# Nanobody substitutions at the surface of the protease Prp

The target was the ribosomal processing cysteine protease Prp from Aerococcaceae. The site comprised a helical face, neighbouring strands and loops, and the C-terminal tail.

Target sequence: MIKIKGQVDTKGAIRQLELSGHAGAGEYGEDIVCAAVSSQVISVENSLERLVGLPYDVQVDEVAGGYLKLTVPACSNKQQEHDAQVLLRHLVYALEVLADNYPEFIHLKINQAK

Starting nanobody (VHH) sequence: QVQLQESGGGLVQAGGSLRLSCAASGRGFSRYAVGWFRQAPGKEREFVAAISSDGDSTKYVDSVKGRFTISRDNSKNTVYLEMNSLKPEDTAVYYCGASLFFTEDKVPEELVDYWGQGTQVTVSS

The two are predicted to dock like this:
Amino acid sequence: MIKIKGQVDTKGAIRQLELSGHAGAGEYGEDIVCAAVSSQVISVENSLERLVGLPYDVQVDEVAGGYLKLTVPACSNKQQEHDAQVLLRHLVYALEVLADNYPEFIHLKINQAK
Amino acid sequence: QVQLQESGGGLVQAGGSLRLSCAASGRGFSRYAVGWFRQAPGKEREFVAAISSDGDSTKYVDSVKGRFTISRDNSKNTVYLEMNSLKPEDTAVYYCGASLFFTEDKVPEELVDYWGQGTQVTVSS
Repeated sequence: MIKIKGQVDTKGAIRQLELSGHAGAGEYGEDIVCAAVSSQVISVENSLERLVGLPYDVQVDEVAGGYLKLTVPACSNKQQEHDAQVLLRHLVYALEVLADNYPEFIHLKINQAK
Repeated sequence: QVQLQESGGGLVQAGGSLRLSCAASGRGFSRYAVGWFRQAPGKEREFVAAISSDGDSTKYVDSVKGRFTISRDNSKNTVYLEMNSLKPEDTAVYYCGASLFFTEDKVPEELVDYWGQGTQVTVSS
């Protein structure tokens, strides 16, 4: 089971995405699920850097054993903030499609800030 | 992916009650917070009430506090708005909207992922 947890701030902006676990031990097709999730995350990480130009505001926390935490601080530049949030929403929607297609392997939850 | 259908609107006299339902089809509805919005003729659509995906948090606009109650039953993929002590000012088309991104402090309609078609509520004096 890959567990995907998103956090939004009080304005509904995505600030964190945390991915943990593996699709499953040795099951056929589970490598495809992990690859699909990883491809989406890596693509958006690269795009935040290359297209939005966030020189220091994007953090990736990788720990061995299938853990990744993407943290995107709020940007004072309105265009950068807008572009970052478009990419992050795209990522959440893409991961939702994967969770709907692979409900045995992916669990997605967005935690709404208080 | 999620399709929403409102029901339960109608004509009621002031002081009366109605219960609106927002029924969902499709997968993943339990991931979504749900808000009720309303639009009176000639006015912009406004927030009424919201409920978190797990049902543990609710929010109301001040003008309906104490009169309206939002609830949800995820086993039935349905959110309810119980409207009591209705006033002519409550006359509007009521819409449910589902969002992954609603917060307890801010429920802007720009964050709605899926809208229902609306149900008319008319409160006569």

All structures and outcomes were computed from models of the interface, not measured.

Initially, binder Phe101 in CDR3 lay against target Ile14, Arg89, Val92 and Tyr93. From the same loop, Thr103 met target Thr10, and Asp113 hydrogen-bonded to target Tyr93. In CDR1, Arg31 formed salt bridges with target Glu96 and Asp100, while binder Tyr32 hydrogen-bonded to that glutamate.

Each candidate was made from the incumbent, the best nanobody so far, and compared with it. Numbering is sequential along each chain, rather than by an antibody scheme.

## 1. p.Arg27Glu, p.Phe101Trp and p.Phe102Asn

Together, these substitutions reduced predicted binding. The candidate could not be placed reliably, leaving its contacts unknown. Tryptophan may have been too large for the site occupied by binder Phe101, but its effect was not isolated.

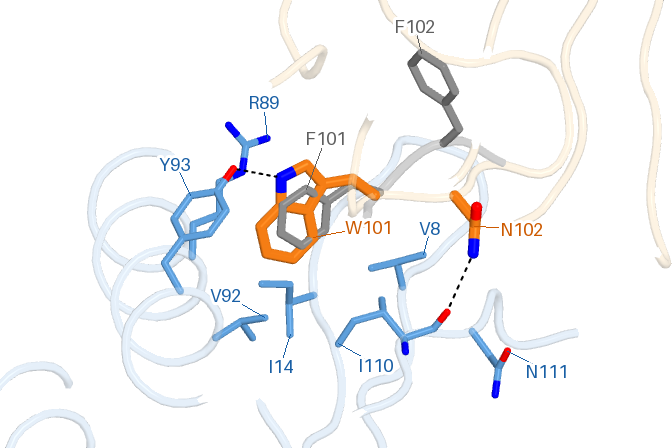
p.Phe101Trp and p.Phe102Asn near target Ile14, Arg89, Val92 and Tyr93, with old side chains gray, new ones orange and target residues blue. Throughout, dashed lines are the polar contacts of just the one model drawn; only those that persist from model to model count as bonds in the text.

## 2. p.Leu100Tyr and p.Lys106Gly

This pair was predicted to be severely damaging. Binder Leu100 had grazed target Val92, Glu96, Ile110 and Gln112, whereas binder Lys106 had no stable partner. Crowding by tyrosine was plausible, although no dependable arrangement emerged to show it.

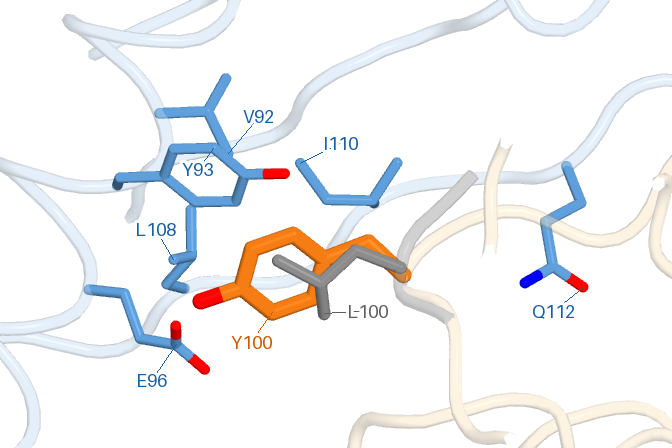
p.Leu100Tyr, overlaid on the incumbent's pose, beside target Val92, Glu96 and Ile110.

## 3. p.Thr103Phe

Predicted binding was reduced. Binder Thr103 had rested against target Thr10, and an aromatic ring may have fitted poorly beside that polar loop. The new binding geometry was uncertain.

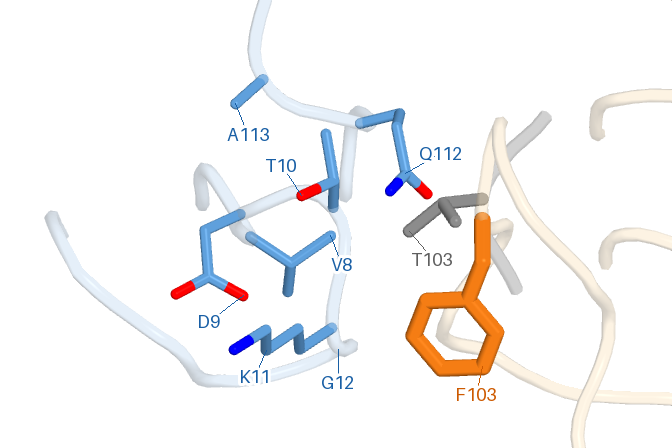
p.Thr103Phe beside target Thr10 and Lys11.

## 4. p.Arg31Lys

This substitution greatly reduced predicted binding and yielded no trustworthy placement. Binder Arg31 had bridged target Glu96 and Asp100. Lysine retained the charge but perhaps could not span both carboxylates as the broader guanidinium group had.

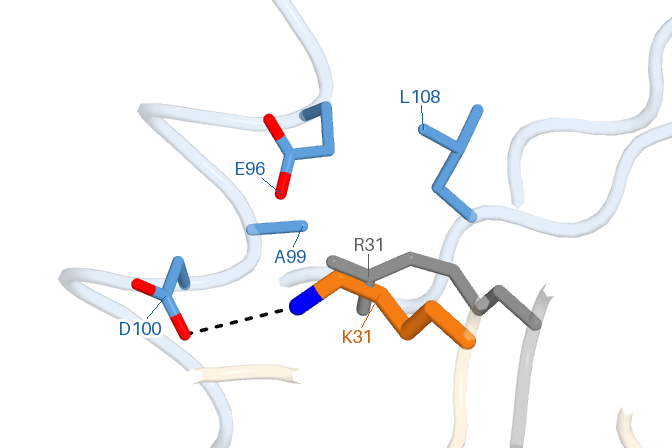
p.Arg31Lys with target Glu96, Asp100 and Leu108.

## 5. p.Leu111Ala

The substitution was predicted to be tolerated, with no clear gain, and was not retained. Binder Leu111 had only brushed target Lys11, Gly12 and Arg89, suggesting that its bulk contributed little. Alanine still skimmed the arginine, and binder Ser53 gained a backbone hydrogen bond to target Gln112.

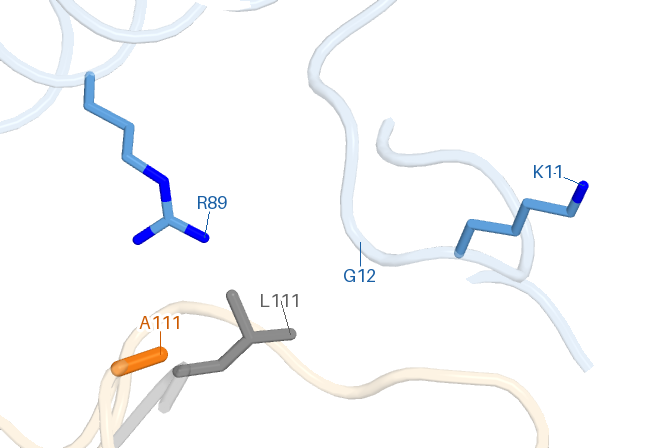
p.Leu111Ala near target Lys11, Gly12 and Arg89.

## 6. p.Leu100Thr

Predicted binding was sharply reduced, and the complex could not be modelled with confidence. Although binder Leu100 made only light contacts, shorter, more polar threonine may have been a poor neighbour for target Val92 and Ile110.

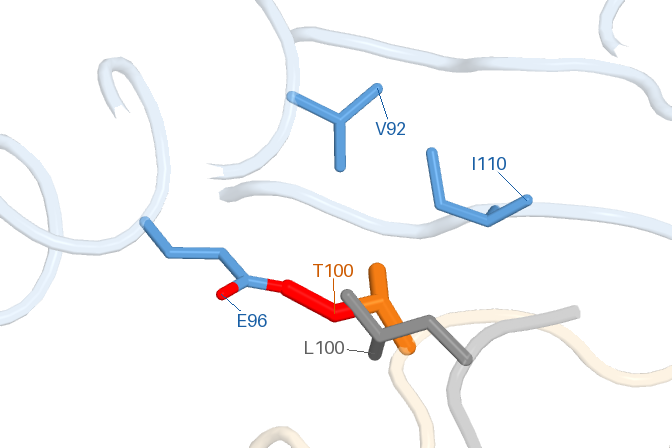
p.Leu100Thr beside target Val92, Glu96 and Ile110.

## 7. p.Phe101Tyr and p.Asp105Tyr

The combination was predicted to be damaging. Binder Asp105 had lacked a persistent contact, while binder Phe101 occupied a largely hydrophobic patch where burying a hydroxyl could be costly. Without a reliable placement or separate variants, the cause remained unresolved.

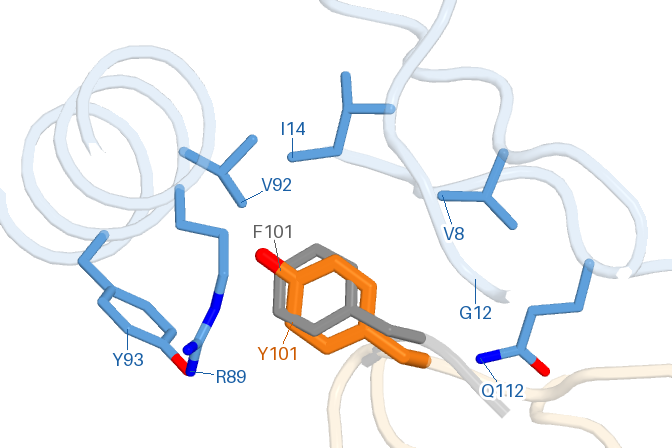
p.Phe101Tyr among target Ile14, Arg89, Val92 and Tyr93.

## 8. p.Asp113Ile

A large reduction in predicted binding followed. The candidate's position was uncertain, but an isoleucine side chain cannot reproduce the hydrogen bond from binder Asp113 to target Tyr93. Losing polarity or charge here probably mattered.

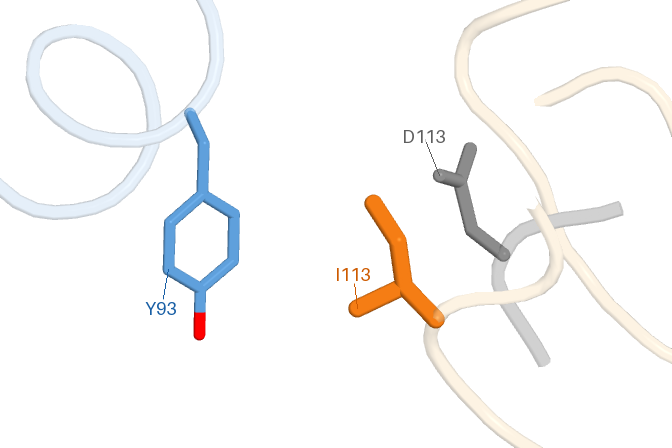
p.Asp113Ile next to target Tyr93.

## 9. p.Arg27Leu and p.Glu104Asp

Predicted binding was essentially unchanged. Binder Leu27 settled against target Asp100, which arginine had only grazed, and binder Asp104 acquired marginal contacts with target Thr10 and Ala113. These apparently offered little net benefit, and the starting design remained the incumbent.

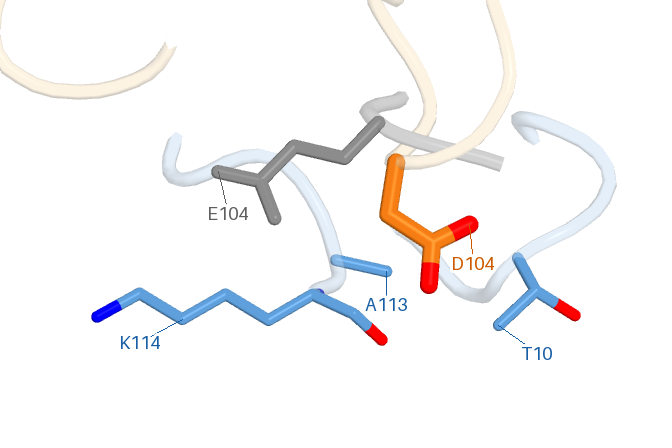
p.Glu104Asp near target Thr10, Ala113 and Lys114.

## 10. p.Leu111Asp and p.Asp113Glu

The pair was predicted to be advantageous, and this candidate became the incumbent. Binder Asp111 replaced leucine's glancing contacts with a salt bridge to target Arg89.

That charge pairing may have outweighed several apparent costs, although neither substitution was tested alone. Binder Glu113 lacked the earlier hydrogen bond to target Tyr93 and approached the similarly charged target Glu96. Binder Arg31 also lost its contacts with target Glu96 and Leu108.

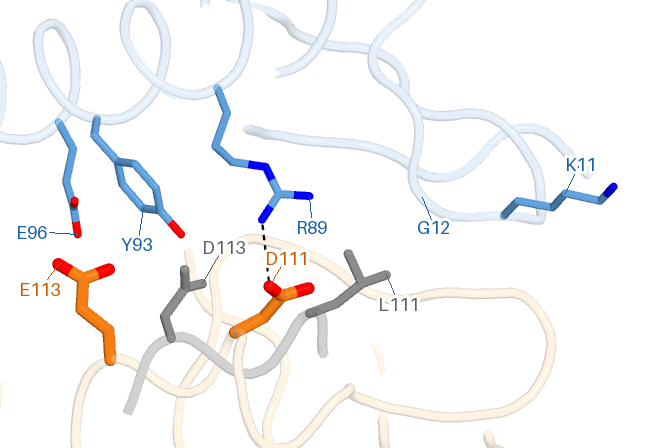
p.Leu111Asp and p.Asp113Glu with target Arg89, Tyr93 and Glu96.

## 11. p.Asp111Met

Methionine reduced predicted binding. It touched target Gly12 but forfeited the salt bridge to target Arg89. Contacts elsewhere were both gained and lost, yet the result supported a role for negative charge at binder position 111.

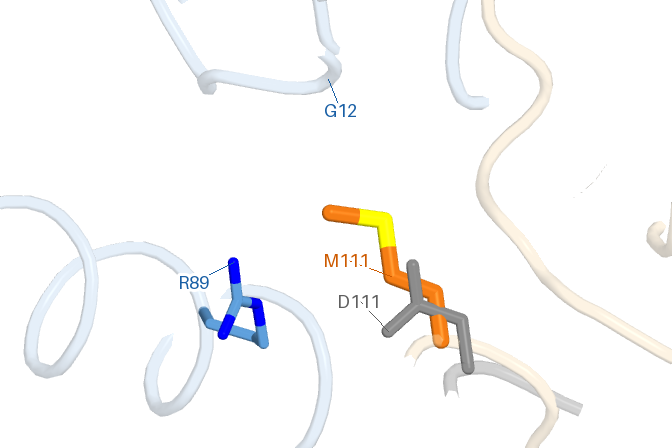
p.Asp111Met beside target Gly12 and Arg89.

## 12. p.Tyr32His, p.Phe102Met and p.Glu110Asp

Predicted binding was improved, and all three substitutions were carried forward. Binder His32 preserved the hydrogen bond to target Glu96, while binder Asp110, like its predecessor, had no lasting partner. Binder Met102 lay against target Gln112, previously only brushed, and formed a main-chain hydrogen bond with target Ala113.

Binder Arg31 regained target Leu108 and added a backbone hydrogen bond to target Gln112, while binder Lys59 bonded to the backbone of target Lys114. Flexible methionine may have helped the tail settle, but its contribution could not be separated.

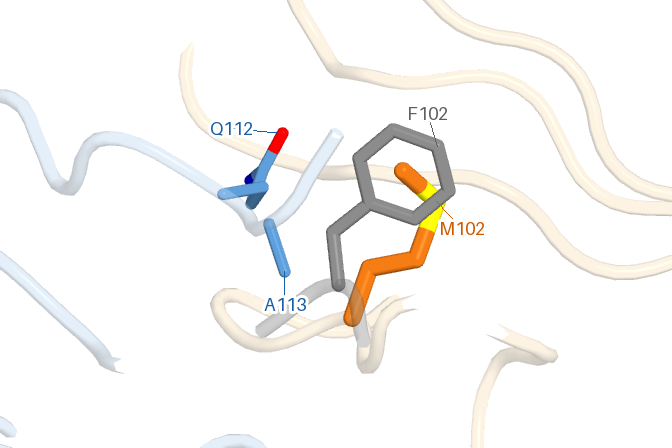
p.Phe102Met alongside target Gln112 and Ala113.

## 13. p.Leu100Ile

This isomeric substitution was predicted to be damaging. The backbone hydrogen bond to target Gln112 survived, but side-chain packing shifted from target Tyr93 and Glu96 to Val92 and Ile110. Binder Phe101 lost contact with target Ile110, suggesting that branching nearer the backbone disturbed the neighbouring ring's fit.

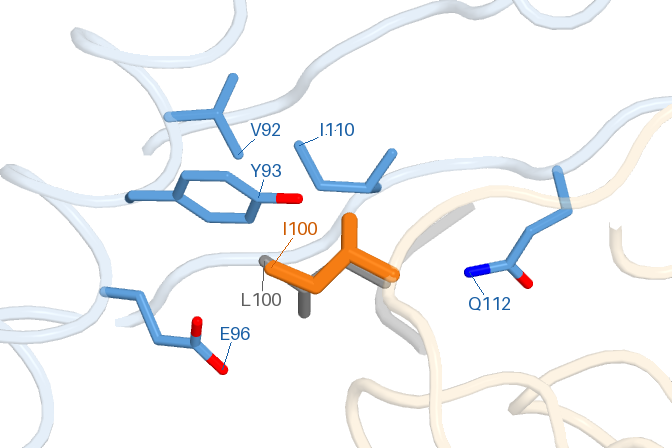
p.Leu100Ile among target Val92, Tyr93, Glu96 and Ile110.

## 14. p.Ser53Trp, p.Met102Phe and p.Asp111Leu

Together these greatly reduced predicted binding. Binder Trp53 met target Lys109 instead of hydrogen-bonding to target Gln112. Binder Phe102 lacked the main-chain bond to target Ala113, binder Leu111 touched target Arg89 without pairing charges, and binder Phe101 lost target Val92. Nonpolar contact apparently failed to replace these interactions.

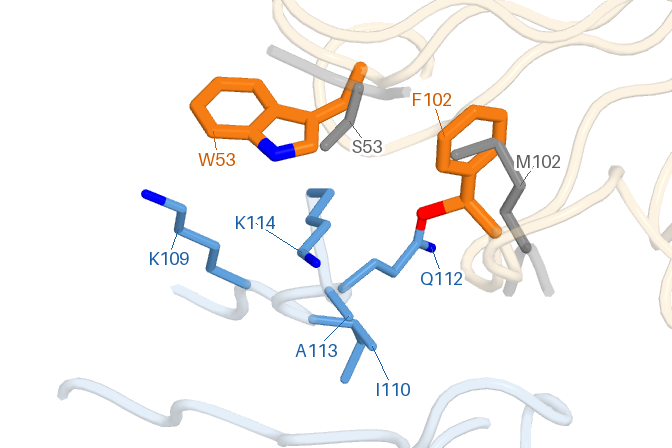
p.Ser53Trp and p.Met102Phe near target Lys109, Gln112 and Ala113.

## 15. p.Ser57Gly and p.Ser99Arg

These substitutions were predicted to be highly damaging, and no convincing arrangement was obtained. Both binder serines had lightly touched the target's tail. Arginine's bulk and charge, or glycine's flexibility, could have been responsible, but the contacts did not settle this.

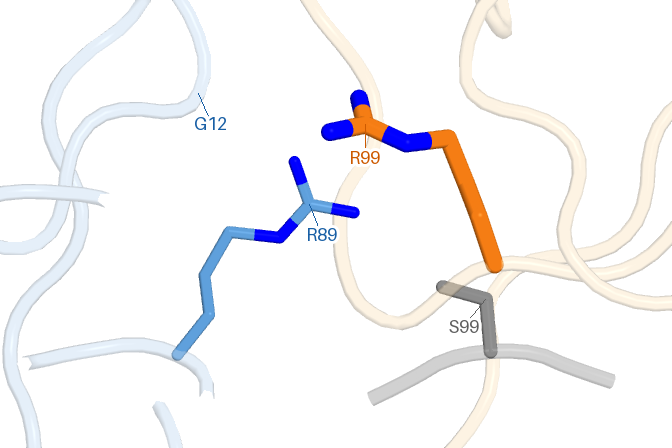
p.Ser99Arg with target Gly12 and Arg89.

## 16. p.Ser53Gly

With glycine, predicted binding was reduced. The backbone hydrogen bond to target Gln112 persisted while the side-chain bond disappeared, suggesting that the hydroxyl of binder Ser53 helped hold the tail.

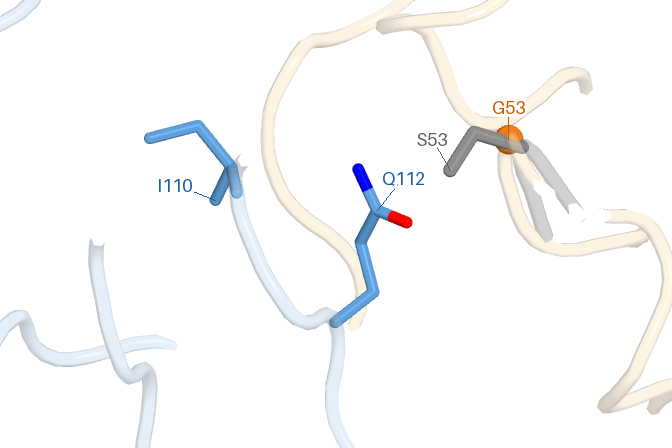
p.Ser53Gly beside target Ile110 and Gln112.

## 17. p.Arg31Lys

The substitution improved predicted binding and entered the incumbent. Lysine kept arginine's salt bridge to target Asp100, contact with target Leu108 and backbone hydrogen bond to target Gln112. Binder Ser57 gained a hydrogen bond to the backbone of target Ala113, possibly contributing to the gain.

The same substitution had been strongly disfavoured in candidate 4, when binder Arg31 also bridged target Glu96. With that bridge already gone, lysine plausibly sufficed.

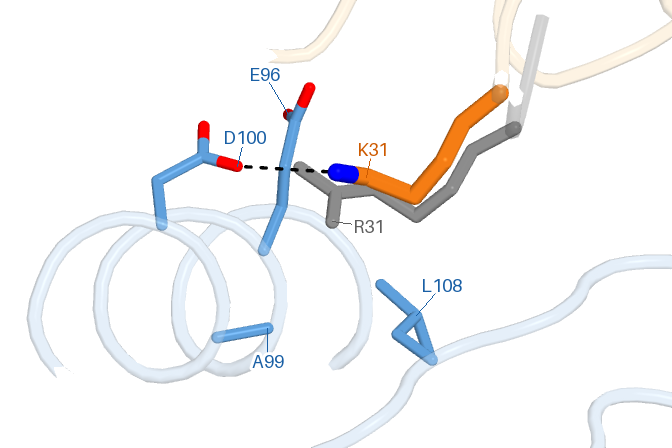
p.Arg31Lys near target Glu96, Asp100 and Leu108.

## 18. p.Ala33Leu, p.Glu104Ile and p.Asp111Met

Predicted binding was severely reduced, and the new contacts could not be established. Binder Glu104 had shared a main-chain hydrogen bond with target Thr10 and a salt bridge with target Lys11, while binder Asp111 had paired with target Arg89. Removing both charges was probably costly, and enlarging binder Ala33 may have crowded target Gln112.

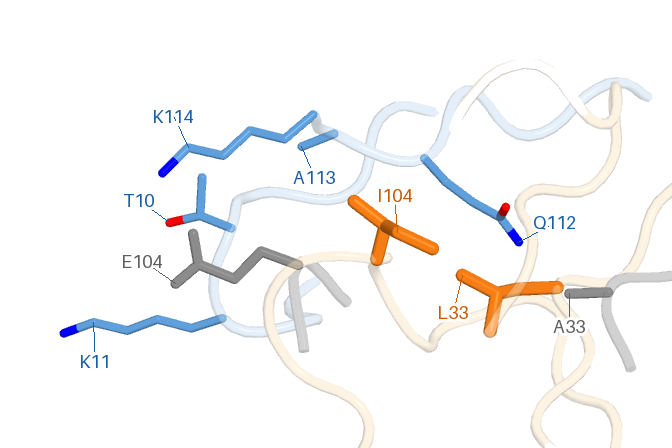
p.Ala33Leu and p.Glu104Ile with target Thr10, Lys11 and Gln112.

## The resulting design and the target's preferences

Candidate 17 was the best overall, with a confidently modelled interface and greatly improved predicted binding relative to the start. It carried p.Arg31Lys, p.Tyr32His, p.Phe102Met, p.Glu110Asp, p.Leu111Asp and p.Asp113Glu.

Final sequence: QVQLQESGGGLVQAGGSLRLSCAASGRGFSKHAVGWFRQAPGKEREFVAAISSDGDSTKYVDSVKGRFTISRDNSKNTVYLEMNSLKPEDTAVYYCGASLFMTEDKVPEDDVEYWGQGTQVTVSS

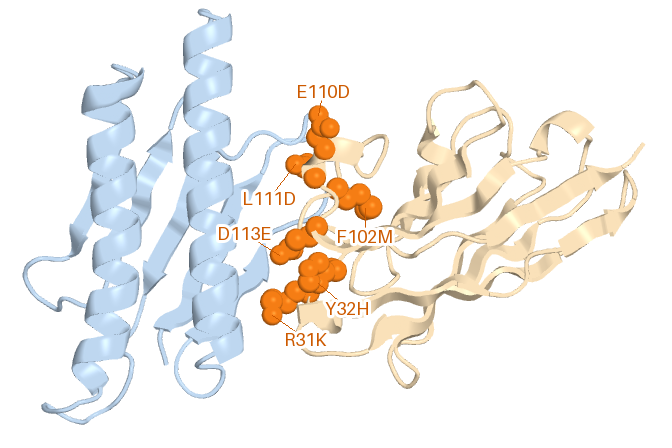
The final complex, with the target pale blue, the binder pale orange and side chains differing from the start as orange spheres.

The predictions favoured a closely fitted hydrophobic centre: binder Leu100 against target Tyr93 and Glu96, and binder Phe101 among target Val8, Ile14, Arg89, Val92, Tyr93 and Ile110. Every candidate altering either position fared worse.

Around this centre, they favoured complementary charges, with binder Asp111, Glu104 and Lys31 facing target Arg89, Lys11 and Asp100, respectively. The preferred designs also kept a hydrogen-bonding residue at binder position 32 for target Glu96, and an acid at binder position 113 beside target Tyr93. The target's tail was held by hydrogen bonds from binder Ser53, Ser57 and Lys59 and the backbone of binder Met102.

On the binder, the predictions argued against aromatic bulk at position 103, a hydrophobic residue at 113, loss of the hydroxyl at 53, and trading the salt bridge at 111 for nonpolar contact.